# Designing a minibinder for WalK

A tryptophan on a loop, alongside the methionines of a helix, marks the site addressed here on WalK, the cell wall metabolism sensor histidine kinase of Bacillota. The 93-residue minibinder meets it mainly through helices 1 and 4. Every structure and effect described here comes from computational prediction, not measurement.

Target sequence: MVTFRLIEENDKYIIYWYFPEGKEECGHGVIIIDKQKEEISTTQLAPGDFSRVVSPDELNEMRNSVNNMRKVEGDPELTEEEWPSAKEEITIAFFADHAVSKILEGYNSGEILGNGMVAWY

Starting binder: GEEERLNITKEDLEIIKKRIRKNFKDPKIAEALIKYVTYKYEAEKAGYPSAFLEEDYSLVKEYFKDKEIREEFYLILLLIINIKIRIKRKIKQ

Modelled complex:
Amino acid sequence: MVTFRLIEENDKYIIYWYFPEGKEECGHGVIIIDKQKEEISTTQLAPGDFSRVVSPDELNEMRNSVNNMRKVEGDPELTEEEWPSAKEEITIAFFADHAVSKILEGYNSGEILGNGMVAWY
Amino acid sequence: GEEERLNITKEDLEIIKKRIRKNFKDPKIAEALIKYVTYKYEAEKAGYPSAFLEEDYSLVKEYFKDKEIREEFYLILLLIINIKIRIKRKIKQ
């Protein structure tokens, strides 16, 4: 599980700290919403978190697999609006991305969450 | 929990299976994880999201005692979630 709390909100940014397993004594990571760009990112990985880089080739192979399956079933291929082709790698973070998902869900519904917890499995 | 639904498409399931085969060298482990995720998908589609076959679940639980196996499997699922988040967000130009 992961916890997070709001640290600061101003005209440009919303700043959260997040904590793998709720362990605030171990230190925090940082998640920031850029309000002008409408982008959310993990700018500092928390102690006890870990990440994996996924290449654009790997992401596009996944996209191609879906299109091959659609072709066999007679369905239209993915559009760039539905699933953009990847030009850059992505980094996935084991704890951070659960907090990111929850924070983003709130933001898209018009809510700036003050704190929260996400548990999976 | 009910909040732990995979909520994935058939296409997502095929991506997950492919990555399990790629990332787990031991075919016994790969096959157990594929059975588990396939059963969970079928159960959710049929309206029984909490249903499990006890035998298949017990085998996966034994493998999940190994931190590397557990974390790798959940990273595969997290990748699917991450792709869906990016698709749902407005793409900046």
């Amino acid at each position: 599980m992961v916890t997070f709390r709001l640290i600061e909100e101003n005209d440009k940014y919303i700043i959260y700290w997040y904590f793998p397993e709720g362990k605030e004594e171990c230190g925090h990571g940082v998640i920031i919403i850029d309000k002008q760009k409408e982008e959310i990112s993990t700018t500092q990985l928390a102690p006890g978190d870990f990440s994996r880089v996924v290449s654009p080739d790997e992401l596009n192979e996944m996209r191609n697999s879906v299109n091959n399956m659609r072709k066999v079933e007679g369905d239209p291929e993915l559009t760039e609006e539905e699933w953009p082709s990847a030009k850059e790698e992505i980094t996935i973070a084991f704890f951070a991305d659960h907090a990111v998902s929850k924070i983003l869900e709130g933001y898209n519904s018009g809510e700036i969450l003050g704190n929260g917890m996400v548990a999976w499995y | 929990g009910e909040e732990e639904r995979l909520n994935i498409t058939k296409e997502d399931l095929e991506i997950i299976k492919k990555r399990i085969r790629k990332n787990f060298k031991d075919p016994k482990i790969a096959e157990a994880l594929i059975k588990y995720v396939t059963y969970k998908y079928e159960a959710e589609k049929a309206g029984y999201p909490s249903a499990f076959l006890e035998e298949d679940y017990s085998l996966v639980k034994e493998y999940f005692k190994d931190k590397e196996i557990r974390e790798e499997f959940y990273l595969i699922l997290l990748l699917i979630i991450n792709i869906k988040i990016r698709i749902k967000r407005k793409i900046k130009q």

Each candidate is compared with the baseline, the best design so far. Residues belong to the binder unless marked as WalK's or the target's.

## Candidate 1

Q: Would the E72L, N82D variant bind more weakly than the baseline, or more strongly?

A: Far more weakly, the prediction says. On helix 4, Glu72 has a salt bridge to WalK's Arg52 and Asn82 a hydrogen bond to WalK's Asp97, but the variant has no reliable pose. Losing the bridge or setting aspartate against aspartate could be responsible.

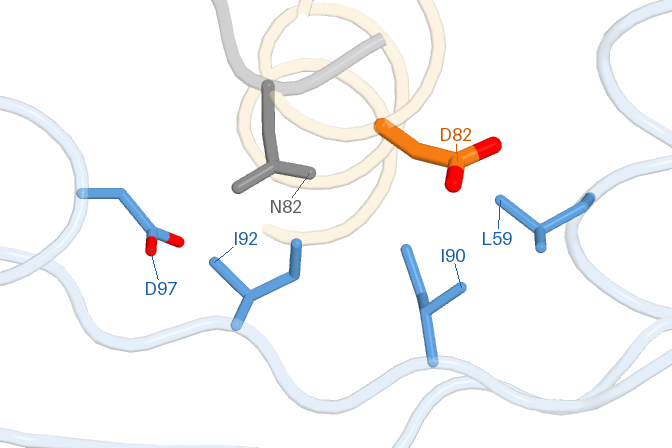
N82D is shown with the old side chain gray, the new one orange, and target residues Leu59, Ile90, Ile92 and Asp97 blue. Each close-up shows one of several predicted models, with close polar atoms joined by dashes; a bond that most other predictions lack is treated as absent in the text.

## Candidate 2

Q: Does the I15Y, E72G, Y74I variant lose affinity?

A: Yes, a large loss is predicted, and its placement is uncertain. Tyrosine may crowd the spot where Ile15, on helix 1, meets WalK's Met62, Val66 and Trp83. The Glu72 charge also goes, as does the Tyr74 ring against WalK's Phe94 and Tyr121.

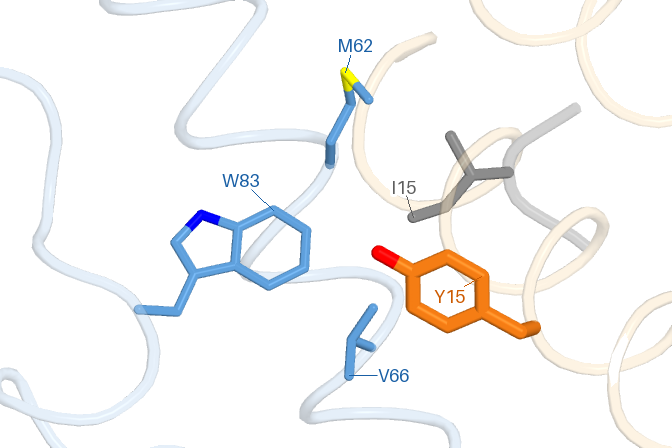
I15Y, overlaid on the earlier design's pose, with target Met62, Val66 and Trp83.

## Candidate 3

Q: Do R19Y and Y74L together hurt or help binding?

A: They hurt predicted binding badly, leaving no dependable pose. Helix 1 gives up the salt bridge from Arg19 to WalK's Glu58, and position 74 loses its ring beside WalK's Phe94. Either could matter.

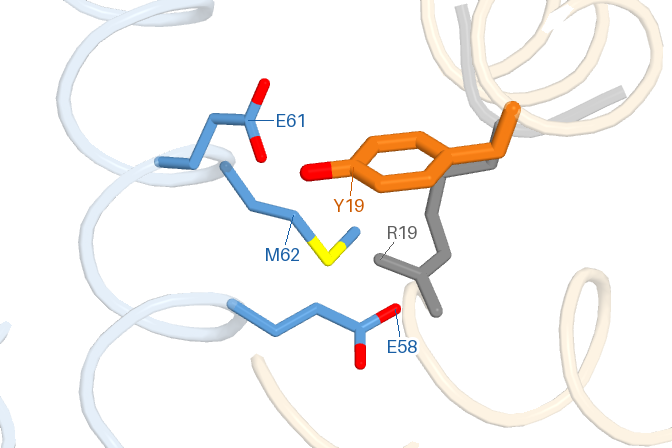
R19Y with target Glu58, Glu61 and Met62.

## Candidate 4

Q: Is binding preserved in the N82P variant?

A: No, it is predicted to fall sharply, with no convincing pose. Asn82 rests on WalK's Ile92 and hydrogen-bonds to its Asp97. Proline cannot donate that bond and probably distorts helix 4.

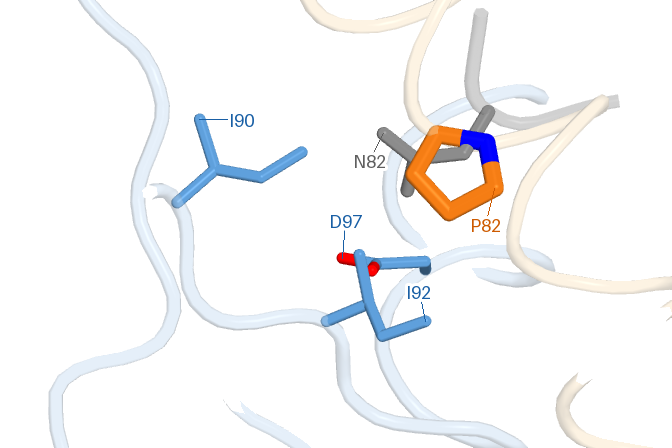
N82P with target Ile90, Ile92 and Asp97.

## Candidate 5

Q: Would N23D make binding weaker or stronger?

A: Probably neither, as the predictions are roughly equal. Asn23, on helix 1, only grazes WalK's Arg52, and aspartate finds no consistent partner, so little seems at stake. The starting design remains the baseline.

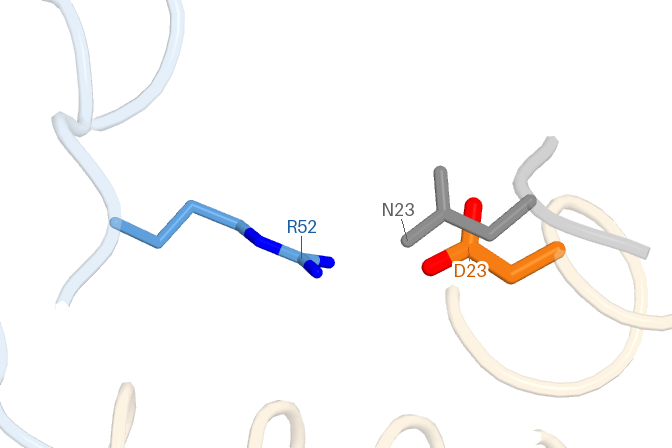
N23D with target Arg52.

## Candidate 6

Q: Does the E11P, R19H, I85K variant lose affinity?

A: Yes, computed affinity drops steeply, and no trustworthy pose emerges. The mutations remove the salt bridges from Glu11 to WalK's Arg70 and from Arg19 to WalK's Glu58, and put a charge where Ile85 meets WalK's Ser101. Proline may also disturb helix 1.

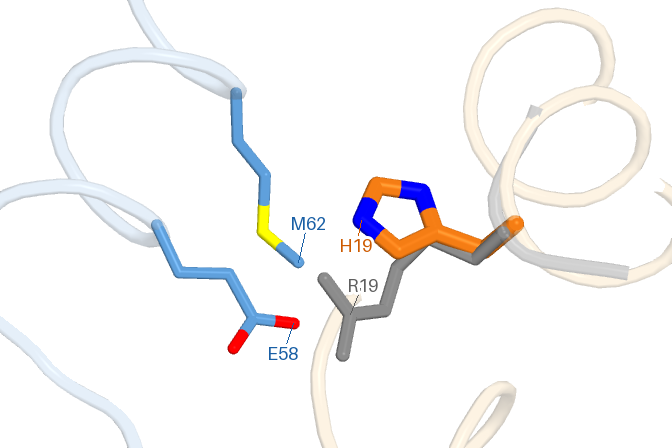
R19H with target Glu58 and Met62.

## Candidate 7

Q: Does R19Q hurt or help binding?

A: Neither, as modelled. Position 19 trades its salt bridge with WalK's Glu58 for contact with WalK's Met62, which Ile83 stops touching. The bridge appears replaceable, though the baseline stays as it is.

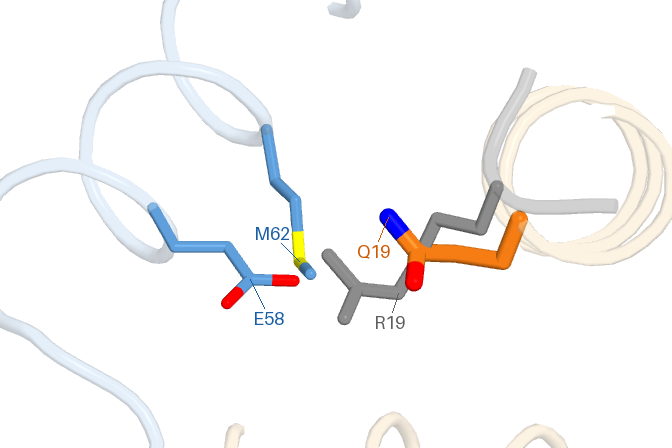
R19Q with target Glu58 and Met62.

## Candidate 8

Q: Is binding preserved when R19Q comes with E71K?

A: Preserved and improved, by prediction. Gln19 now hydrogen-bonds to WalK's Glu58 besides touching its Met62. On helix 4, Lys71 stays against WalK's Phe50 but leaves its Phe94. Since R19Q alone is neutral, E71K seems to make the difference, perhaps because lysine suits this acidic target. Both mutations enter the baseline.

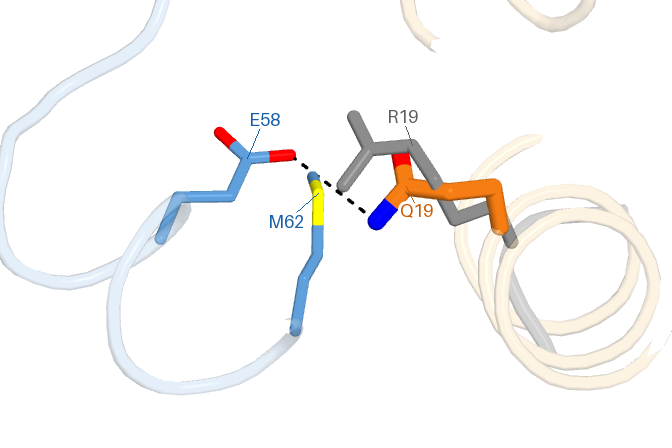
R19Q in this candidate, with target Glu58 and Met62.

## Candidate 9

Q: Would the N82Y variant bind more weakly or more strongly?

A: Far more strongly, according to the prediction. Tyr82 gives up asparagine's hydrogen bond to WalK's Asp97 but lies against that residue and WalK's Ile90 and Ile92. The ring probably covers these nonpolar strand residues better than a small amide can. Nearby, Arg86 gains a hydrogen bond to the backbone of WalK's Ile40. N82Y is carried forward.

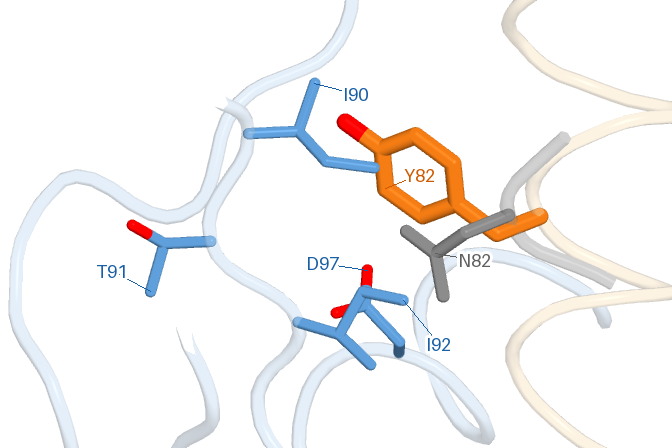
N82Y with target Ile90, Thr91, Ile92 and Asp97.

## Candidate 10

Q: Does the N23Q, L75E, R86S variant lose affinity?

A: Yes, the expected loss is large, and the pose is unresolved. Glutamate brings charge to where Leu75 meets WalK's Phe50 and Phe94, while serine is probably too short for Arg86's bonds to WalK's Ile40 and Asp97. These helix 4 changes look costlier than the peripheral N23Q, though none is tested alone.

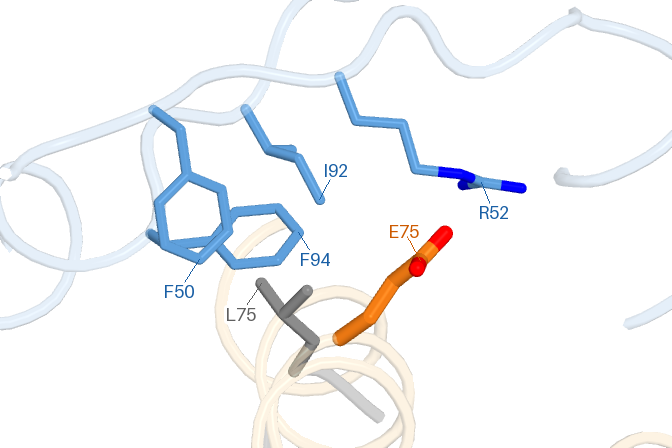
L75E with target Phe50, Arg52, Ile92 and Phe94.

## Candidate 11

Q: Does I81N hurt or help binding?

A: It greatly hurts modelled binding. Either side chain at this helix 4 position merely brushes WalK's Ser101, so the direct contacts explain little. Arg86, however, loses its hydrogen bond to WalK's Ile40 and its salt bridge to WalK's Asp97, suggesting an indirect cost.

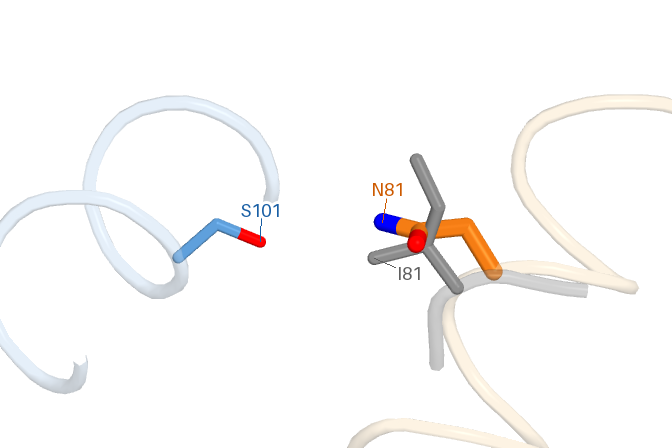
I81N with target Ser101.

## Candidate 12

Q: Is binding preserved with Q19Y, I87F and K88N?

A: No, predicted binding is much reduced. Tyr19 lacks glutamine's hydrogen bonds to WalK's Arg52 and Glu58. Late in helix 4, Phe87 exchanges WalK's Leu59 for its Pro84, and Asn88 lets go of WalK's Trp83. The binder shifts, breaking the salt bridge from Lys10 to WalK's Glu73.

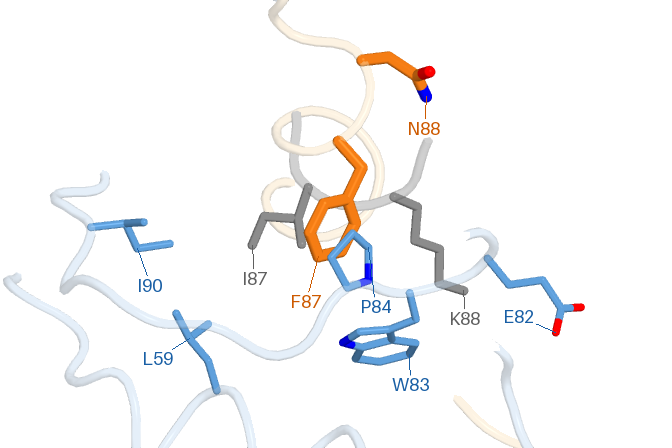
I87F and K88N with target Leu59, Trp83 and Pro84.

## Candidate 13

Q: Would K71M with L79Y make binding weaker or stronger?

A: Much weaker, by prediction, with no credible pose. Leu79, on helix 4, fits against WalK's Met62 and Ile92, where tyrosine may be too bulky. Methionine also removes the positive charge at 71.

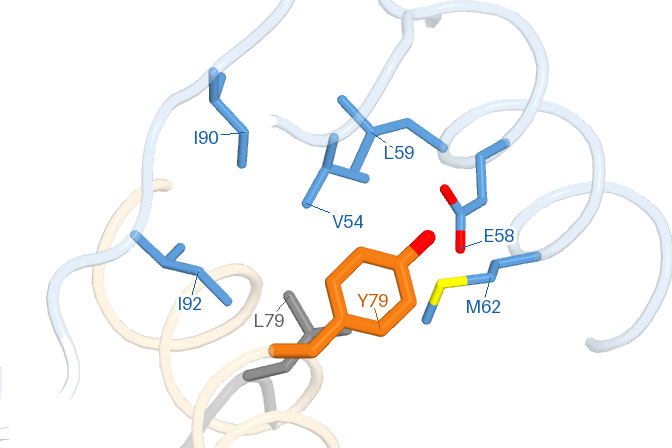
L79Y with target Val54, Met62 and Ile92.

## Candidate 14

Q: Does the K71E variant lose affinity?

A: Yes, the computed loss is large. Glutamate still touches WalK's Phe50, but Gln19 loses its hydrogen bond to WalK's Glu58 and Arg86 its bridge to WalK's Asp97. With local packing unchanged, a longer-range charge effect is plausible, consistent with candidate 8.

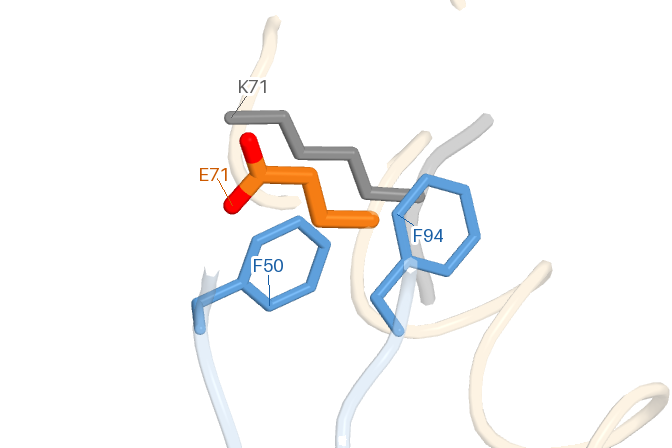
K71E with target Phe50 and Phe94.

## Candidate 15

Q: Do N23R and I81S together hurt or help binding?

A: They are predicted to hurt it severely. Arg23 gains a salt bridge to WalK's Glu58, while Ser81 loses the faint contact with WalK's Ser101. The binder moves, and Gln19 loses its hold on WalK's Glu58 and Met62. The new bridge may be displacing existing interactions.

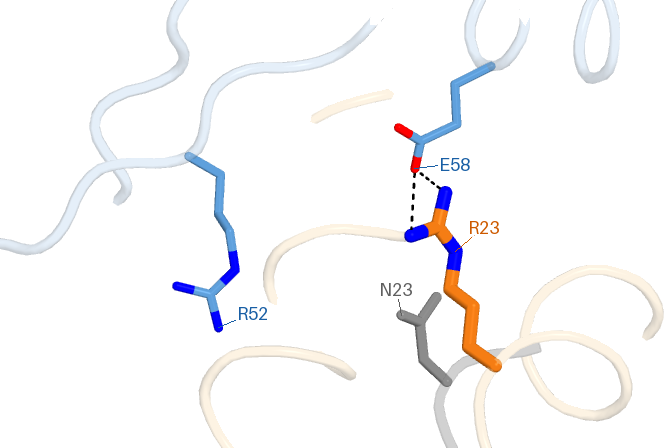
N23R with target Arg52 and Glu58.

## Candidate 16

Q: Is binding preserved with K71F, R86M and I87V?

A: No, it falls heavily in the prediction. Met86 touches WalK's Ile90 but cannot reproduce arginine's polar bonds to WalK's Ile40 and Asp97. The shorter Val87 loses WalK's Leu59 and scarcely reaches its Trp83. Phe71 stays on WalK's Phe50, without lysine's charge. Any of these could contribute.

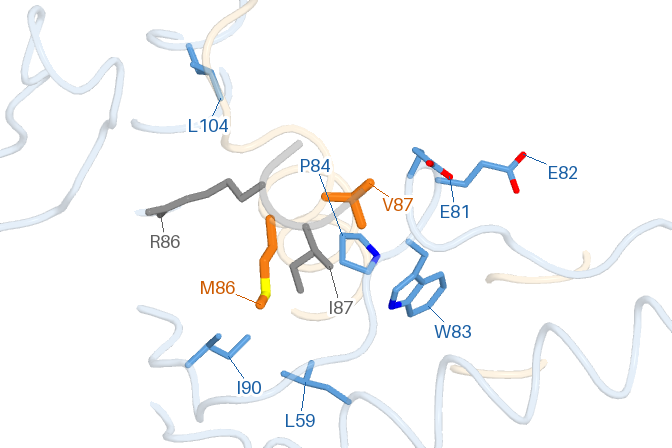
R86M and I87V with target Leu59, Trp83, Ile90 and Leu104.

## Candidate 17

Q: Would the K71L, L75I variant bind more weakly or more strongly?

A: Far more weakly, as computed, and it cannot be placed reliably. Lys71 and Leu75 both meet WalK's Phe50 in the baseline. Isoleucine, branched nearer the backbone, may fit poorly there, but the lost charge at 71 could equally be the cause.

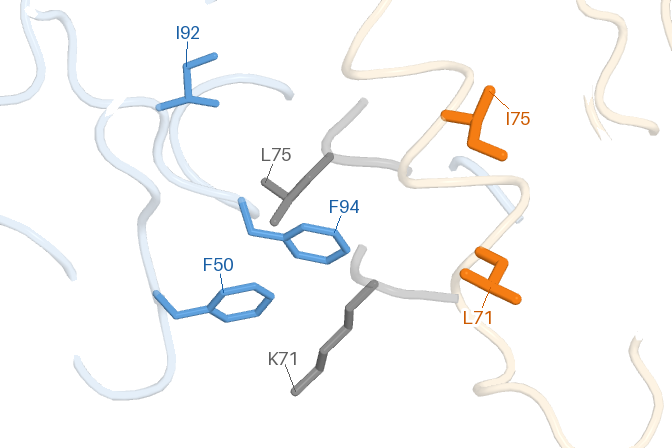
L75I and K71L, overlaid on the earlier design's pose, with target Phe50, Ile92 and Phe94.

## Candidate 18

Q: Does the E14L, L78T, I81N variant lose affinity?

A: No, it gains predicted affinity. On helix 1, Leu14 keeps contact with WalK's Met69, a natural partner for a nonpolar side chain, and adds its Ser65. On helix 4, Thr78 retains WalK's Asp97 but drops its Ile92, Phe94 and His98, while Asn81 hydrogen-bonds to WalK's Ser101.

I81N alone does badly in candidate 11, so context matters. Perhaps the smaller Thr78 lets Asn81 approach its partner, though no single mutation can take the credit. All three join the baseline.

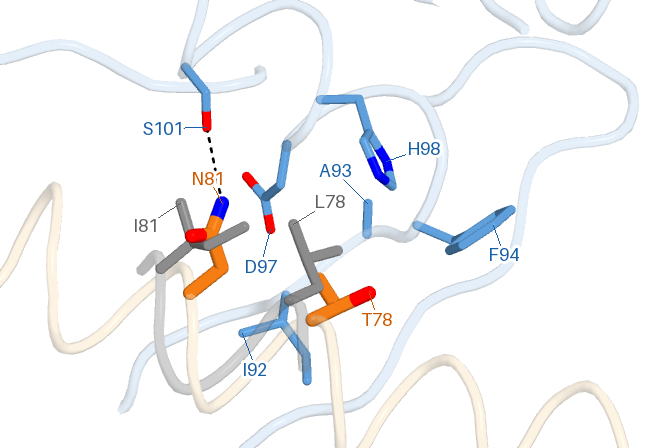
L78T and I81N with target Phe94, Asp97, His98 and Ser101.

## Candidate 19

Q: Do K22E and L79N together hurt or help binding?

A: They greatly hurt expected binding and leave the pose in doubt. Lys22, on helix 1, forms a salt bridge with WalK's Glu58, which glutamate would probably repel. Asn79 puts a polar group where leucine meets WalK's nonpolar Met62 and Ile92.

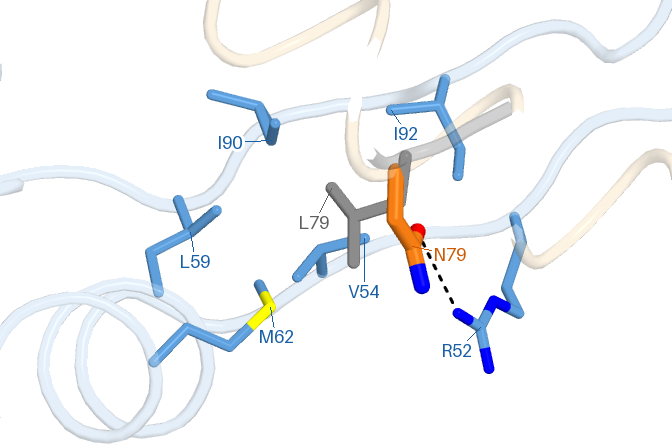
L79N with target Val54, Met62 and Ile92.

## What WalK wants from a binder

Candidate 18 is the best design overall, with far better predicted binding than the start. It carries E14L, R19Q, E71K, L78T, I81N and N82Y.

Final sequence: GEEERLNITKEDLLIIKKQIRKNFKDPKIAEALIKYVTYKYEAEKAGYPSAFLEEDYSLVKEYFKDKEIRKEFYLILTLINYIKIRIKRKIKQ

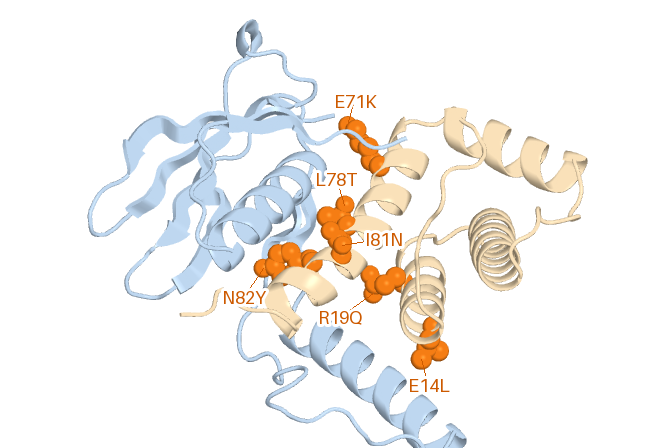
The final complex, with the target pale blue, the binder pale orange and side chains that differ from the start as orange spheres.

The predictions favor a nonpolar core. Its best-supported feature is an aromatic Tyr82 over WalK's Ile90 and Ile92. Around it, they favor keeping medium-sized aliphatic side chains: Leu75 at WalK's Phe50, Leu79 at its Met62, and Ile15 and Ile87 at its Trp83, although these positions are only varied in combinations.

Among polar residues, they clearly prefer lysine to glutamate at 71. The best design also keeps Arg86 reaching WalK's Asp97 and Ile40 backbone, Gln19 and Lys22 facing WalK's Glu58, and Glu11 and Glu72 paired with WalK's Arg70 and Arg52. Leu14, Thr78 and Asn81 are favored as a set.

The predictions argue against proline at 82 and against asparagine at 81 on its own. With less certainty, they also disfavor acids at 22, 75 or 82, bulky rings at 15, 19, 79 or 87, and removing the ring at 74.